# Nanobody replacements against antibiotic biosynthesis monooxygenase

The target is antibiotic biosynthesis monooxygenase from an Acidimicrobiaceae bacterium.

Target sequence: MQLIYFETVRDSHDNDDLHATAVADMRVLAEETDGFVQWRDRDEGLTYWGVVIFENEEAAVRWSTHPDHARIHNLAEGGLYASIRTIAFDSVRDKSYRDGA

Starting nanobody, numbered sequentially along the chain: EVQLVESGGGLVQAGGSLRLFCAASGFTVSSYLMAWLRQAPGKRREWVALIFPSGRIGYADSVKDRFTISRDNAKNTVSLQMNSLKPEDTAIYFCARDTDDGTLLWGQGTQVTVSS

Co-folded model of the target and the binder:
Amino acid sequence: MQLIYFETVRDSHDNDDLHATAVADMRVLAEETDGFVQWRDRDEGLTYWGVVIFENEEAAVRWSTHPDHARIHNLAEGGLYASIRTIAFDSVRDKSYRDGA
Amino acid sequence: EVQLVESGGGLVQAGGSLRLFCAASGFTVSSYLMAWLRQAPGKRREWVALIFPSGRIGYADSVKDRFTISRDNAKNTVSLQMNSLKPEDTAIYFCARDTDDGTLLWGQGTQVTVSS
Repeated sequence: MQLIYFETVRDSHDNDDLHATAVADMRVLAEETDGFVQWRDRDEGLTYWGVVIFENEEAAVRWSTHPDHARIHNLAEGGLYASIRTIAFDSVRDKSYRDGA
Repeated sequence: EVQLVESGGGLVQAGGSLRLFCAASGFTVSSYLMAWLRQAPGKRREWVALIFPSGRIGYADSVKDRFTISRDNAKNTVSLQMNSLKPEDTAIYFCARDTDDGTLLWGQGTQVTVSS
């Protein structure tokens, strides 16, 4: 699996609705990408962060190189975000606990 | 050739209304993020409104409930209805489209001046 960590920082609450709209669109794009597994996020005021998980690197690259994905950098050019950070991780181990018979 | 041409700017009294138009050529407006940005003298550019290909719409909180972005796919235009205008809305307004290299394509802008 590949996990992508993402973080955006804004310097103004004037962009709250614009930011929320952009996130909603990016999430739908991820969910519609073949190999999508999960999206989890947190909104901490002007800092927004989260993770998106894909089955493999090919799926994650398909999302991150989608023309609609480049849109996040366009938003930064217009001053929506003070900073944007992403980090890609490959899973080394995958363990889960399941209670039951 | 890809082009964006803004129109509809002008002088208006505070409390008035104005409608801006963006005529797009060389691409289909429904396939891209389309937006209005503005720049007042001595200020940086700021986002005003955006519409995604999905139809999702967002506004700067300072214009929310006063401005309405819309897209006319048949005419290949984007418009901005601006109501209850205030002197602080005075700026050059730009229509913009996203690109795949992380930059914006925008037109020459149209001046909106709101007098008190």

Nothing here is measured in a lab: structures and outcomes alike are computed predictions.

## Step 1: Tyr59Phe

Problem: With the starting nanobody as the reference, what does Tyr59Phe in CDR2 do?

Solution: It is predicted to bind much worse, with no reliable pose. Tyr59 hydrogen-bonds to target Asp17 through its backbone. Phenylalanine lacks only the side-chain hydroxyl, so that contact does not explain the loss.

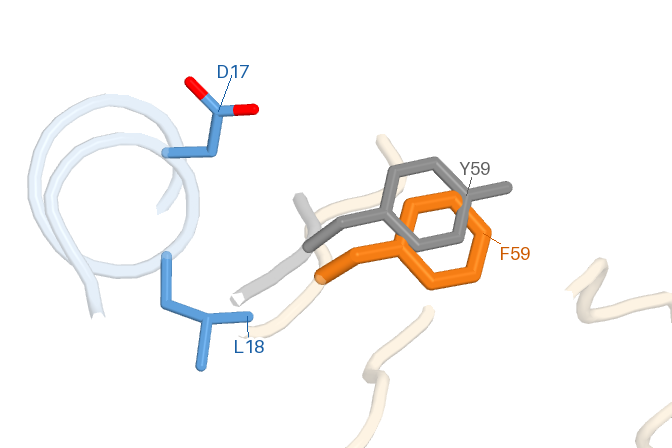
Tyr59Phe beside target Asp17 and Leu18, with the old side chain gray, the new one orange and target residues blue. Throughout, dashed lines are the polar contacts of just the one model drawn; the description keeps to bonds found in a majority of the models.

## Step 2: Phe52Tyr + Ile57Val + Leu104Phe

Problem: How do these conservative replacements in CDR2 and CDR3 fare?

Solution: Predicted binding is much worse, and the pose is uncertain. In the reference, Phe52 rests on target Thr21, Ala22, Asp25 and Arg71, Ile57's backbone bonds to target Thr21, and Leu104 lies against target Asn74 and Glu77. Added bulk at 52 or 104 may not fit.

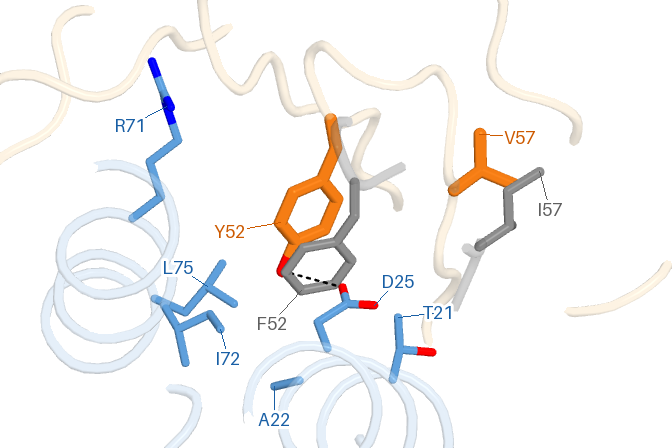
Phe52Tyr and Ile57Val near target Thr21, Ala22, Asp25 and Arg71.

## Step 3: Leu33Phe + Arg56Lys + Gly102Lys

Problem: What follows from one replacement in each CDR?

Solution: The design is expected to bind much worse and cannot be placed confidently. Originally, Leu33 leans on target Arg71, Arg56 covers target Thr21, Ala24 and Asp25, and Gly102 skims the helix around target Asn74. Crowding at 33 or 102 is possible, but untested separately.

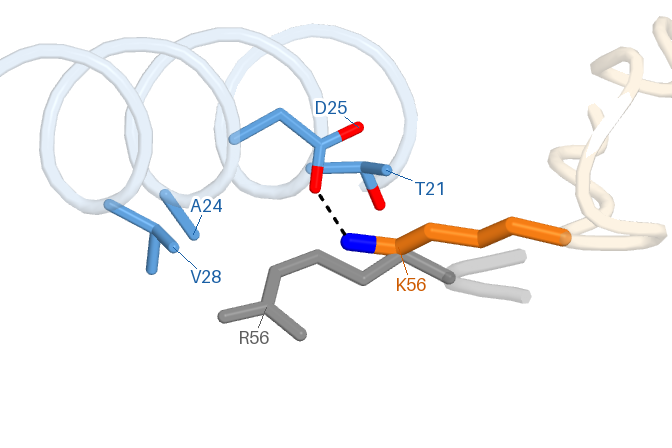
Arg56Lys near target Thr21, Ala24, Asp25 and Val28.

## Step 4: Leu50Ile + Ser54His + Arg56Pro

Problem: What happens when all three replacements fall in CDR2?

Solution: The variant is predicted to bind much worse, without a dependable pose. Leu50 normally meets target Leu18 and Thr21, while Ser54 hydrogen-bonds to target Asp25. Histidine could spoil that bond, and proline both removes Arg56's long side chain and constrains the loop.

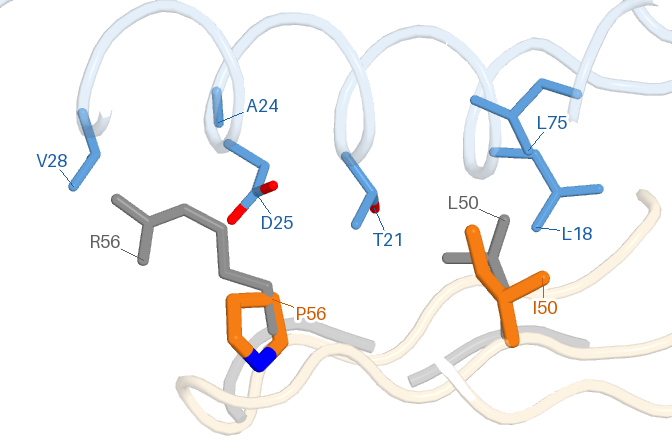
Arg56Pro and Leu50Ile near target Leu18, Thr21, Ala24 and Asp25.

## Step 5: Leu33Glu + Tyr59Phe + Thr99Arg

Problem: How does the nanobody respond to two new charges alongside Phe59?

Solution: Modelled binding is much worse, and no trustworthy pose emerges. The replacements affect Leu33's packing partner role at target Arg71 and the side chain of Thr99, whose backbone bonds to target Asn74. Tyr59Phe is damaging alone, so the charges cannot be judged.

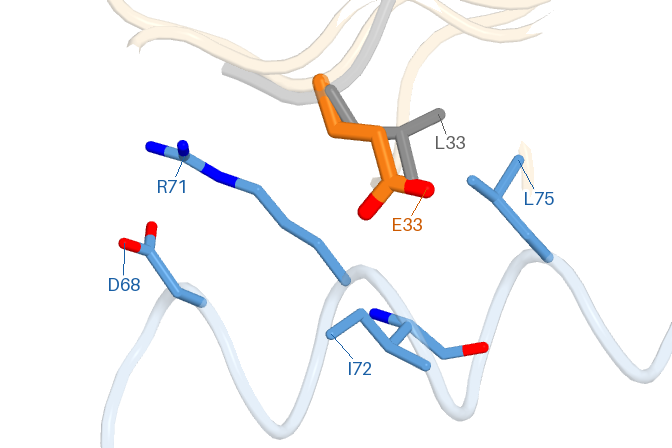
Leu33Glu near target Asp68, Arg71, Ile72 and Leu75.

## Step 6: Ser31Ala + Tyr32Arg + Asp100Glu

Problem: What comes of these replacements in CDR1 and CDR3?

Solution: This design is predicted to bind much better and becomes the reference. Before and after, positions 31 and 32 only graze target Arg71, and position 100 grazes target Ala70. Nearby, Gly102 gains a backbone-to-backbone hydrogen bond with target Asn74, while Leu104 stops packing against target Glu77. The benefit may be indirect, through loop shape, and this step credits no single replacement.

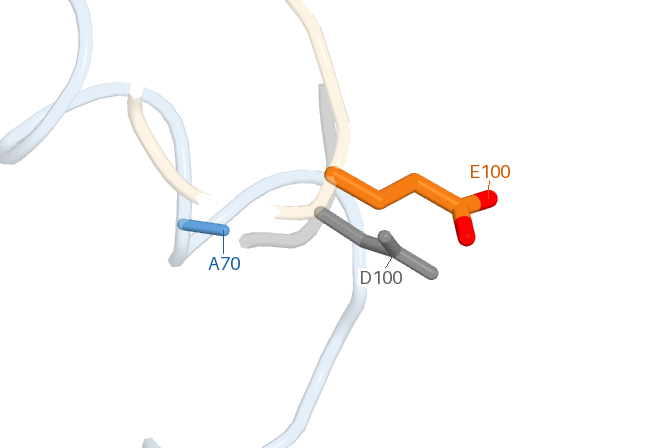
Asp100Glu beside target Ala70.

## Step 7: Ile57Gly

Problem: What is the effect of removing this CDR2 side chain?

Solution: Much worse binding is predicted. Position 57 loses its backbone hydrogen bond to target Thr21, Leu50 leaves that same threonine, and Arg56 no longer rests on target Asp25. Glycine's flexibility probably loosens the segment: even a backbone contact can depend on the side chain.

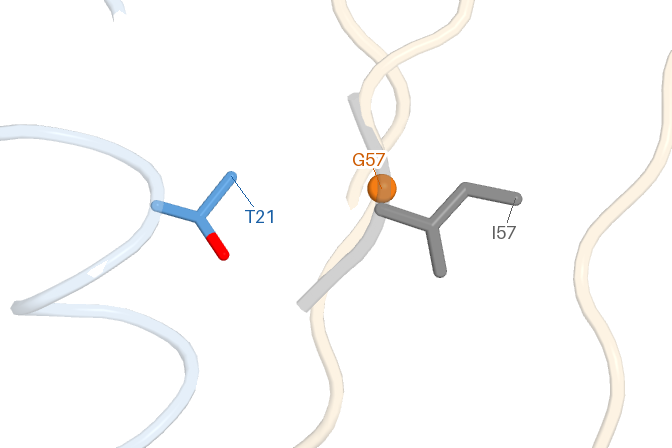
Ile57Gly beside target Thr21.

## Step 8: Ile57Ala + Gly102Thr + Leu104Phe

Problem: How does alanine at 57 fare with two larger CDR3 residues?

Solution: The combination is expected to bind worse. Ala57 keeps the backbone bond to target Thr21. Thr102, however, trades glycine's bond with target Asn74 for packing against target His73, and Phe104 lacks leucine's backbone bond to target Glu77. These lost bonds plausibly contribute.

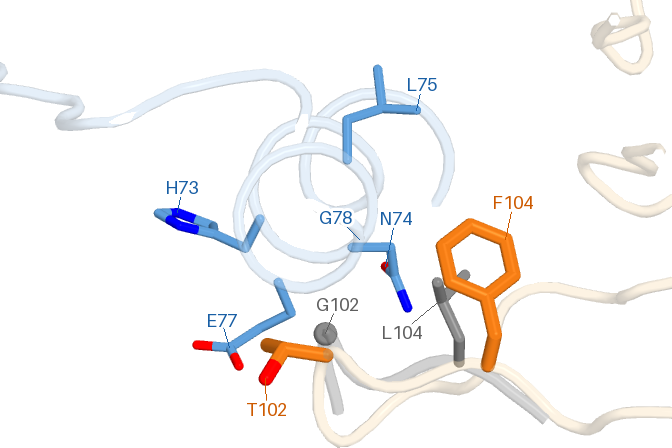
Gly102Thr and Leu104Phe near target His73, Asn74 and Glu77.

## Step 9: Leu33Glu + Asp98Ser + Thr103Ala

Problem: What if CDR1 gains an acid while CDR3 loses one?

Solution: The prediction is much worse binding, with the pose unresolved. Serine cannot reproduce Asp98's salt bridge with target Arg71, and Glu33, replacing a leucine that touches this arginine, does not appear to compensate. Thr103, whose backbone bonds to target Asn74, also changes, so the cause is uncertain.

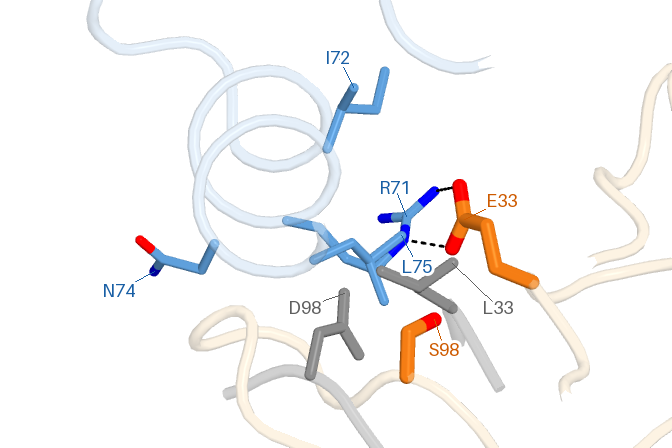
Leu33Glu and Asp98Ser near target Arg71 and Asn74.

## Step 10: Arg32Tyr

Problem: What does restoring the original CDR1 tyrosine do?

Solution: The reversal is predicted to bind worse, so Arg32 stays and probably accounts for part of the gain in step 6. Either residue merely brushes target Arg71, and Leu104 even regains its packing on target Glu77. The contacts leave arginine's advantage unexplained.

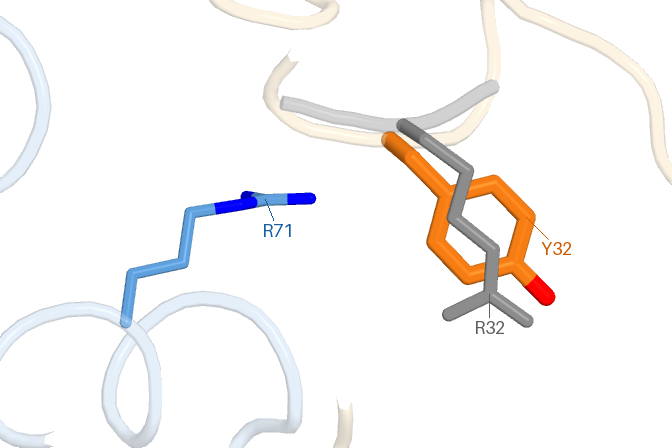
Arg32Tyr beside target Arg71.

## Step 11: Leu33Ile + Ser54Arg + Thr99His

Problem: How do these replacements across the three CDRs turn out?

Solution: Computed binding is much worse. Arg54 exchanges serine's hydrogen bond to target Asp25 for salt bridges with target Glu32 and Asp68. Ile33 adds contact with target Ile72, and His99 keeps the backbone bond to target Asn74. Meanwhile Leu50 loses target Thr21, and Asp61 loses a backbone bond to target Asp14. New salt bridges need not offset disturbances elsewhere.

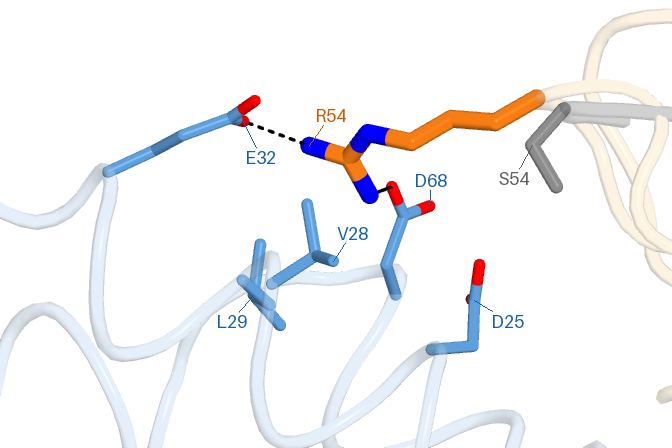
Ser54Arg near target Asp25, Glu32 and Asp68.

## Step 12: Phe52His

Problem: What happens with a different ring at this CDR2 position?

Solution: With histidine, the nanobody is predicted to bind much worse. Phenylalanine spans target Thr21, Ala22, Asp25 and Arg71, whereas histidine scarcely reaches the arginine. Leu50, Pro53 and Ser54 lose contacts too. A smaller, more polar ring seems unable to anchor CDR2 between the two target helices.

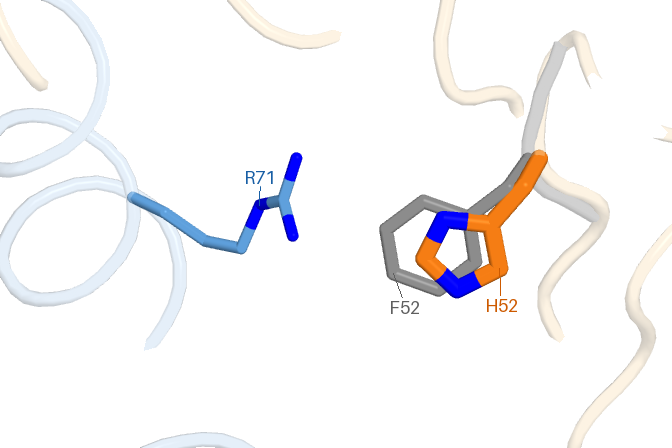
Phe52His beside target Arg71, with the old binder laid onto the new pose.

## Step 13: Tyr59Trp

Problem: How does a larger aromatic residue fare at 59?

Solution: It is expected to bind worse. Trp59 loses the backbone bond to target Asp17 and makes no stable contact. Leu50 and Phe52 both leave target Thr21, and Trp47 loses its hydrogen bond to the backbone of target Gly78. Bulk may shift the nanobody, though size cannot explain step 1.

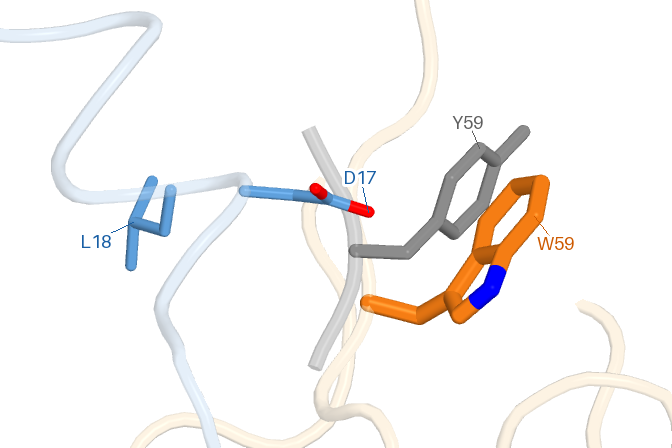
Tyr59Trp beside target Asp17 and Leu18.

## Step 14: Thr99Gln

Problem: What does a longer polar side chain do here in CDR3?

Solution: Predicted binding is better, and this design becomes the reference. Glutamine makes the same backbone hydrogen bond to target Asn74 as threonine, so the contacts do not explain the gain. Arginine and histidine appear here only in combinations, which prevents a fair comparison.

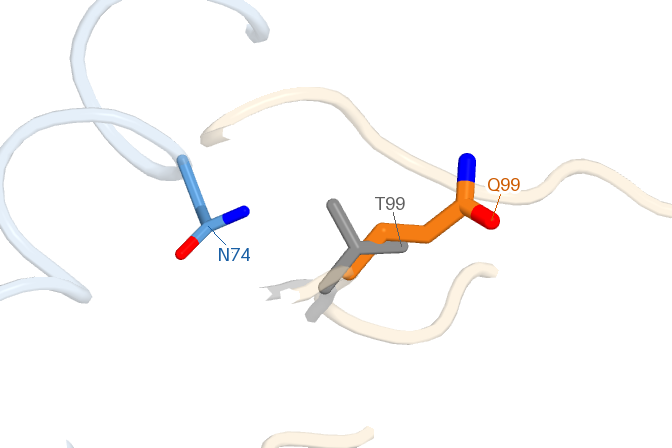
Thr99Gln beside target Asn74.

## Step 15: Leu33Asn + Phe52Leu + Tyr59Phe

Problem: How does a polar residue at 33 combine with two CDR2 replacements?

Solution: Together they are predicted to bind much worse. Asn33 hydrogen-bonds to the backbone of target Arg71 and touches target Leu75, while Phe59 retains the bond to target Asp17. Leu52 keeps target Thr21 and Asp25 but loses Ala22 and Arg71. Reduced packing may matter, although Phe59 is already suspect.

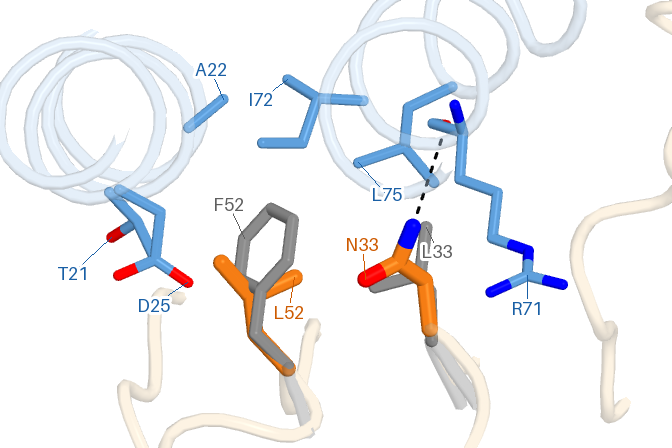
Phe52Leu and Leu33Asn near target Thr21, Asp25, Arg71 and Leu75.

## Step 16: Leu33Asn + Ile57Thr + Tyr59Phe

Problem: What if Asn33 and Phe59 are joined by threonine at 57?

Solution: The expected result is much worse binding, with no credible pose. The replaced residues contact target Arg71, Thr21 and Asp17, respectively. Phe52 is intact this time, so keeping its ring does not rescue the combination.

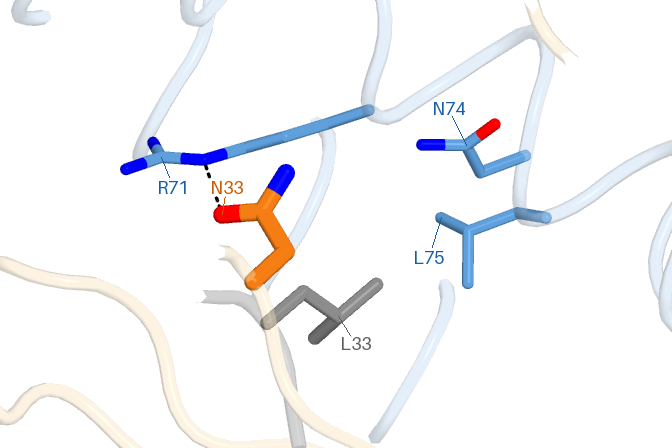
Leu33Asn near target Arg71, Asn74 and Leu75.

## Step 17: Ser30Asp + Leu33Asn + Tyr59Phe

Problem: How does the same pair behave with an acid in CDR1?

Solution: This variant is also predicted to bind much worse and lacks a reliable placement. Ser30 has no lasting target contact to lose. Suspicion falls on the shared replacements at 33 and 59, which face target Arg71 and Asp17, though Asp30 is not cleared.

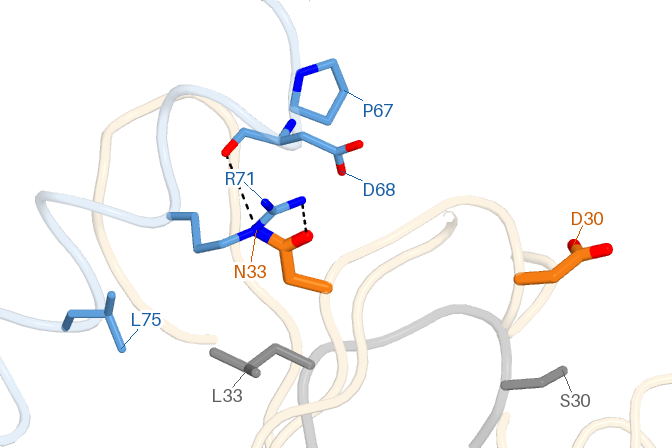
Leu33Asn and Ser30Asp near target Pro67, Asp68 and Arg71.

## Step 18: Leu50Phe + Ser54Gln + Ile57Asp

Problem: What do a ring, an amide and an acid do to CDR2?

Solution: Modelled binding becomes much worse. Phe50 holds target Leu18 but loses Thr21. Gln54 and Asp57 make no lasting contacts, giving up the bonds to target Asp25 and Thr21. An extra negative charge may also be unwelcome beside this aspartate-rich helix.

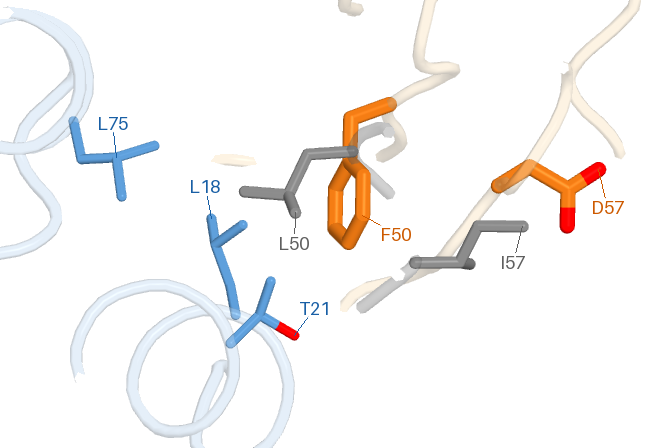
Leu50Phe and Ile57Asp near target Leu18, Thr21 and Leu75.

## Step 19: Phe52Leu + Asp98Thr + Thr103Ser

Problem: How does leucine at 52 fare with these CDR3 replacements?

Solution: The design is predicted to bind worse, leaving the reference unchanged. Leu52 loses target Ala22 and Arg71, and Thr98 still touches target Asn74 but cannot form the salt bridge to Arg71. Ser103 only grazes target Asn74 and Glu77, where threonine bonded and packed. Each loss could contribute.

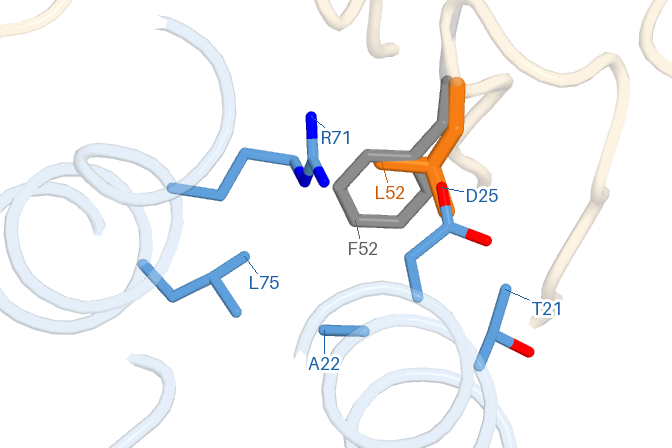
Phe52Leu near target Thr21, Ala22, Asp25 and Arg71.

## What this target wants from a binder

The best design comes from step 14 and carries Ser31Ala + Tyr32Arg + Thr99Gln + Asp100Glu. It is predicted to bind much better than the start, with moderate confidence in its interface.

Final sequence: EVQLVESGGGLVQAGGSLRLFCAASGFTVSARLMAWLRQAPGKRREWVALIFPSGRIGYADSVKDRFTISRDNAKNTVSLQMNSLKPEDTAIYFCARDQEDGTLLWGQGTQVTVSS

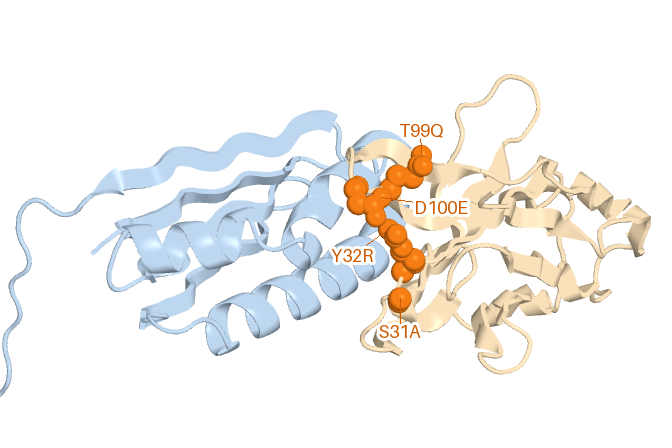
The final complex, with the target pale blue, the binder pale orange and side chains that differ from the start as orange spheres.

The predictions favor preserving CDR2 along the target helix from Asp17 to Asp25. Single replacements support the nonpolar ring of Phe52, a residue such as Ile57 rather than glycine, and tyrosine specifically at 59. Combined replacements suggest, less firmly, keeping aliphatic Leu50, small hydrogen-bonding Ser54 and positive Arg56.

On the other helix, they favor nonpolar Leu33 and acidic Asp98 at target Arg71, with Gly102, Thr103 and Leu104 making backbone bonds to target Asn74 and Glu77. Arg32 and Gln99 help for reasons the contacts do not reveal.

The framework contributes too, although it is never varied: Trp47 meets target Leu18, Leu75, Gly78 and Leu80, Asp61 and Ser62 bond to target Asp14, and Arg44 and Lys64 pair with target Asp11 and Asp17.

The changes to avoid, by these predictions, are those that weaken CDR2's packing around target Thr21, alter Tyr59, or sacrifice established hydrogen bonds and the Arg71 salt bridge for new contacts.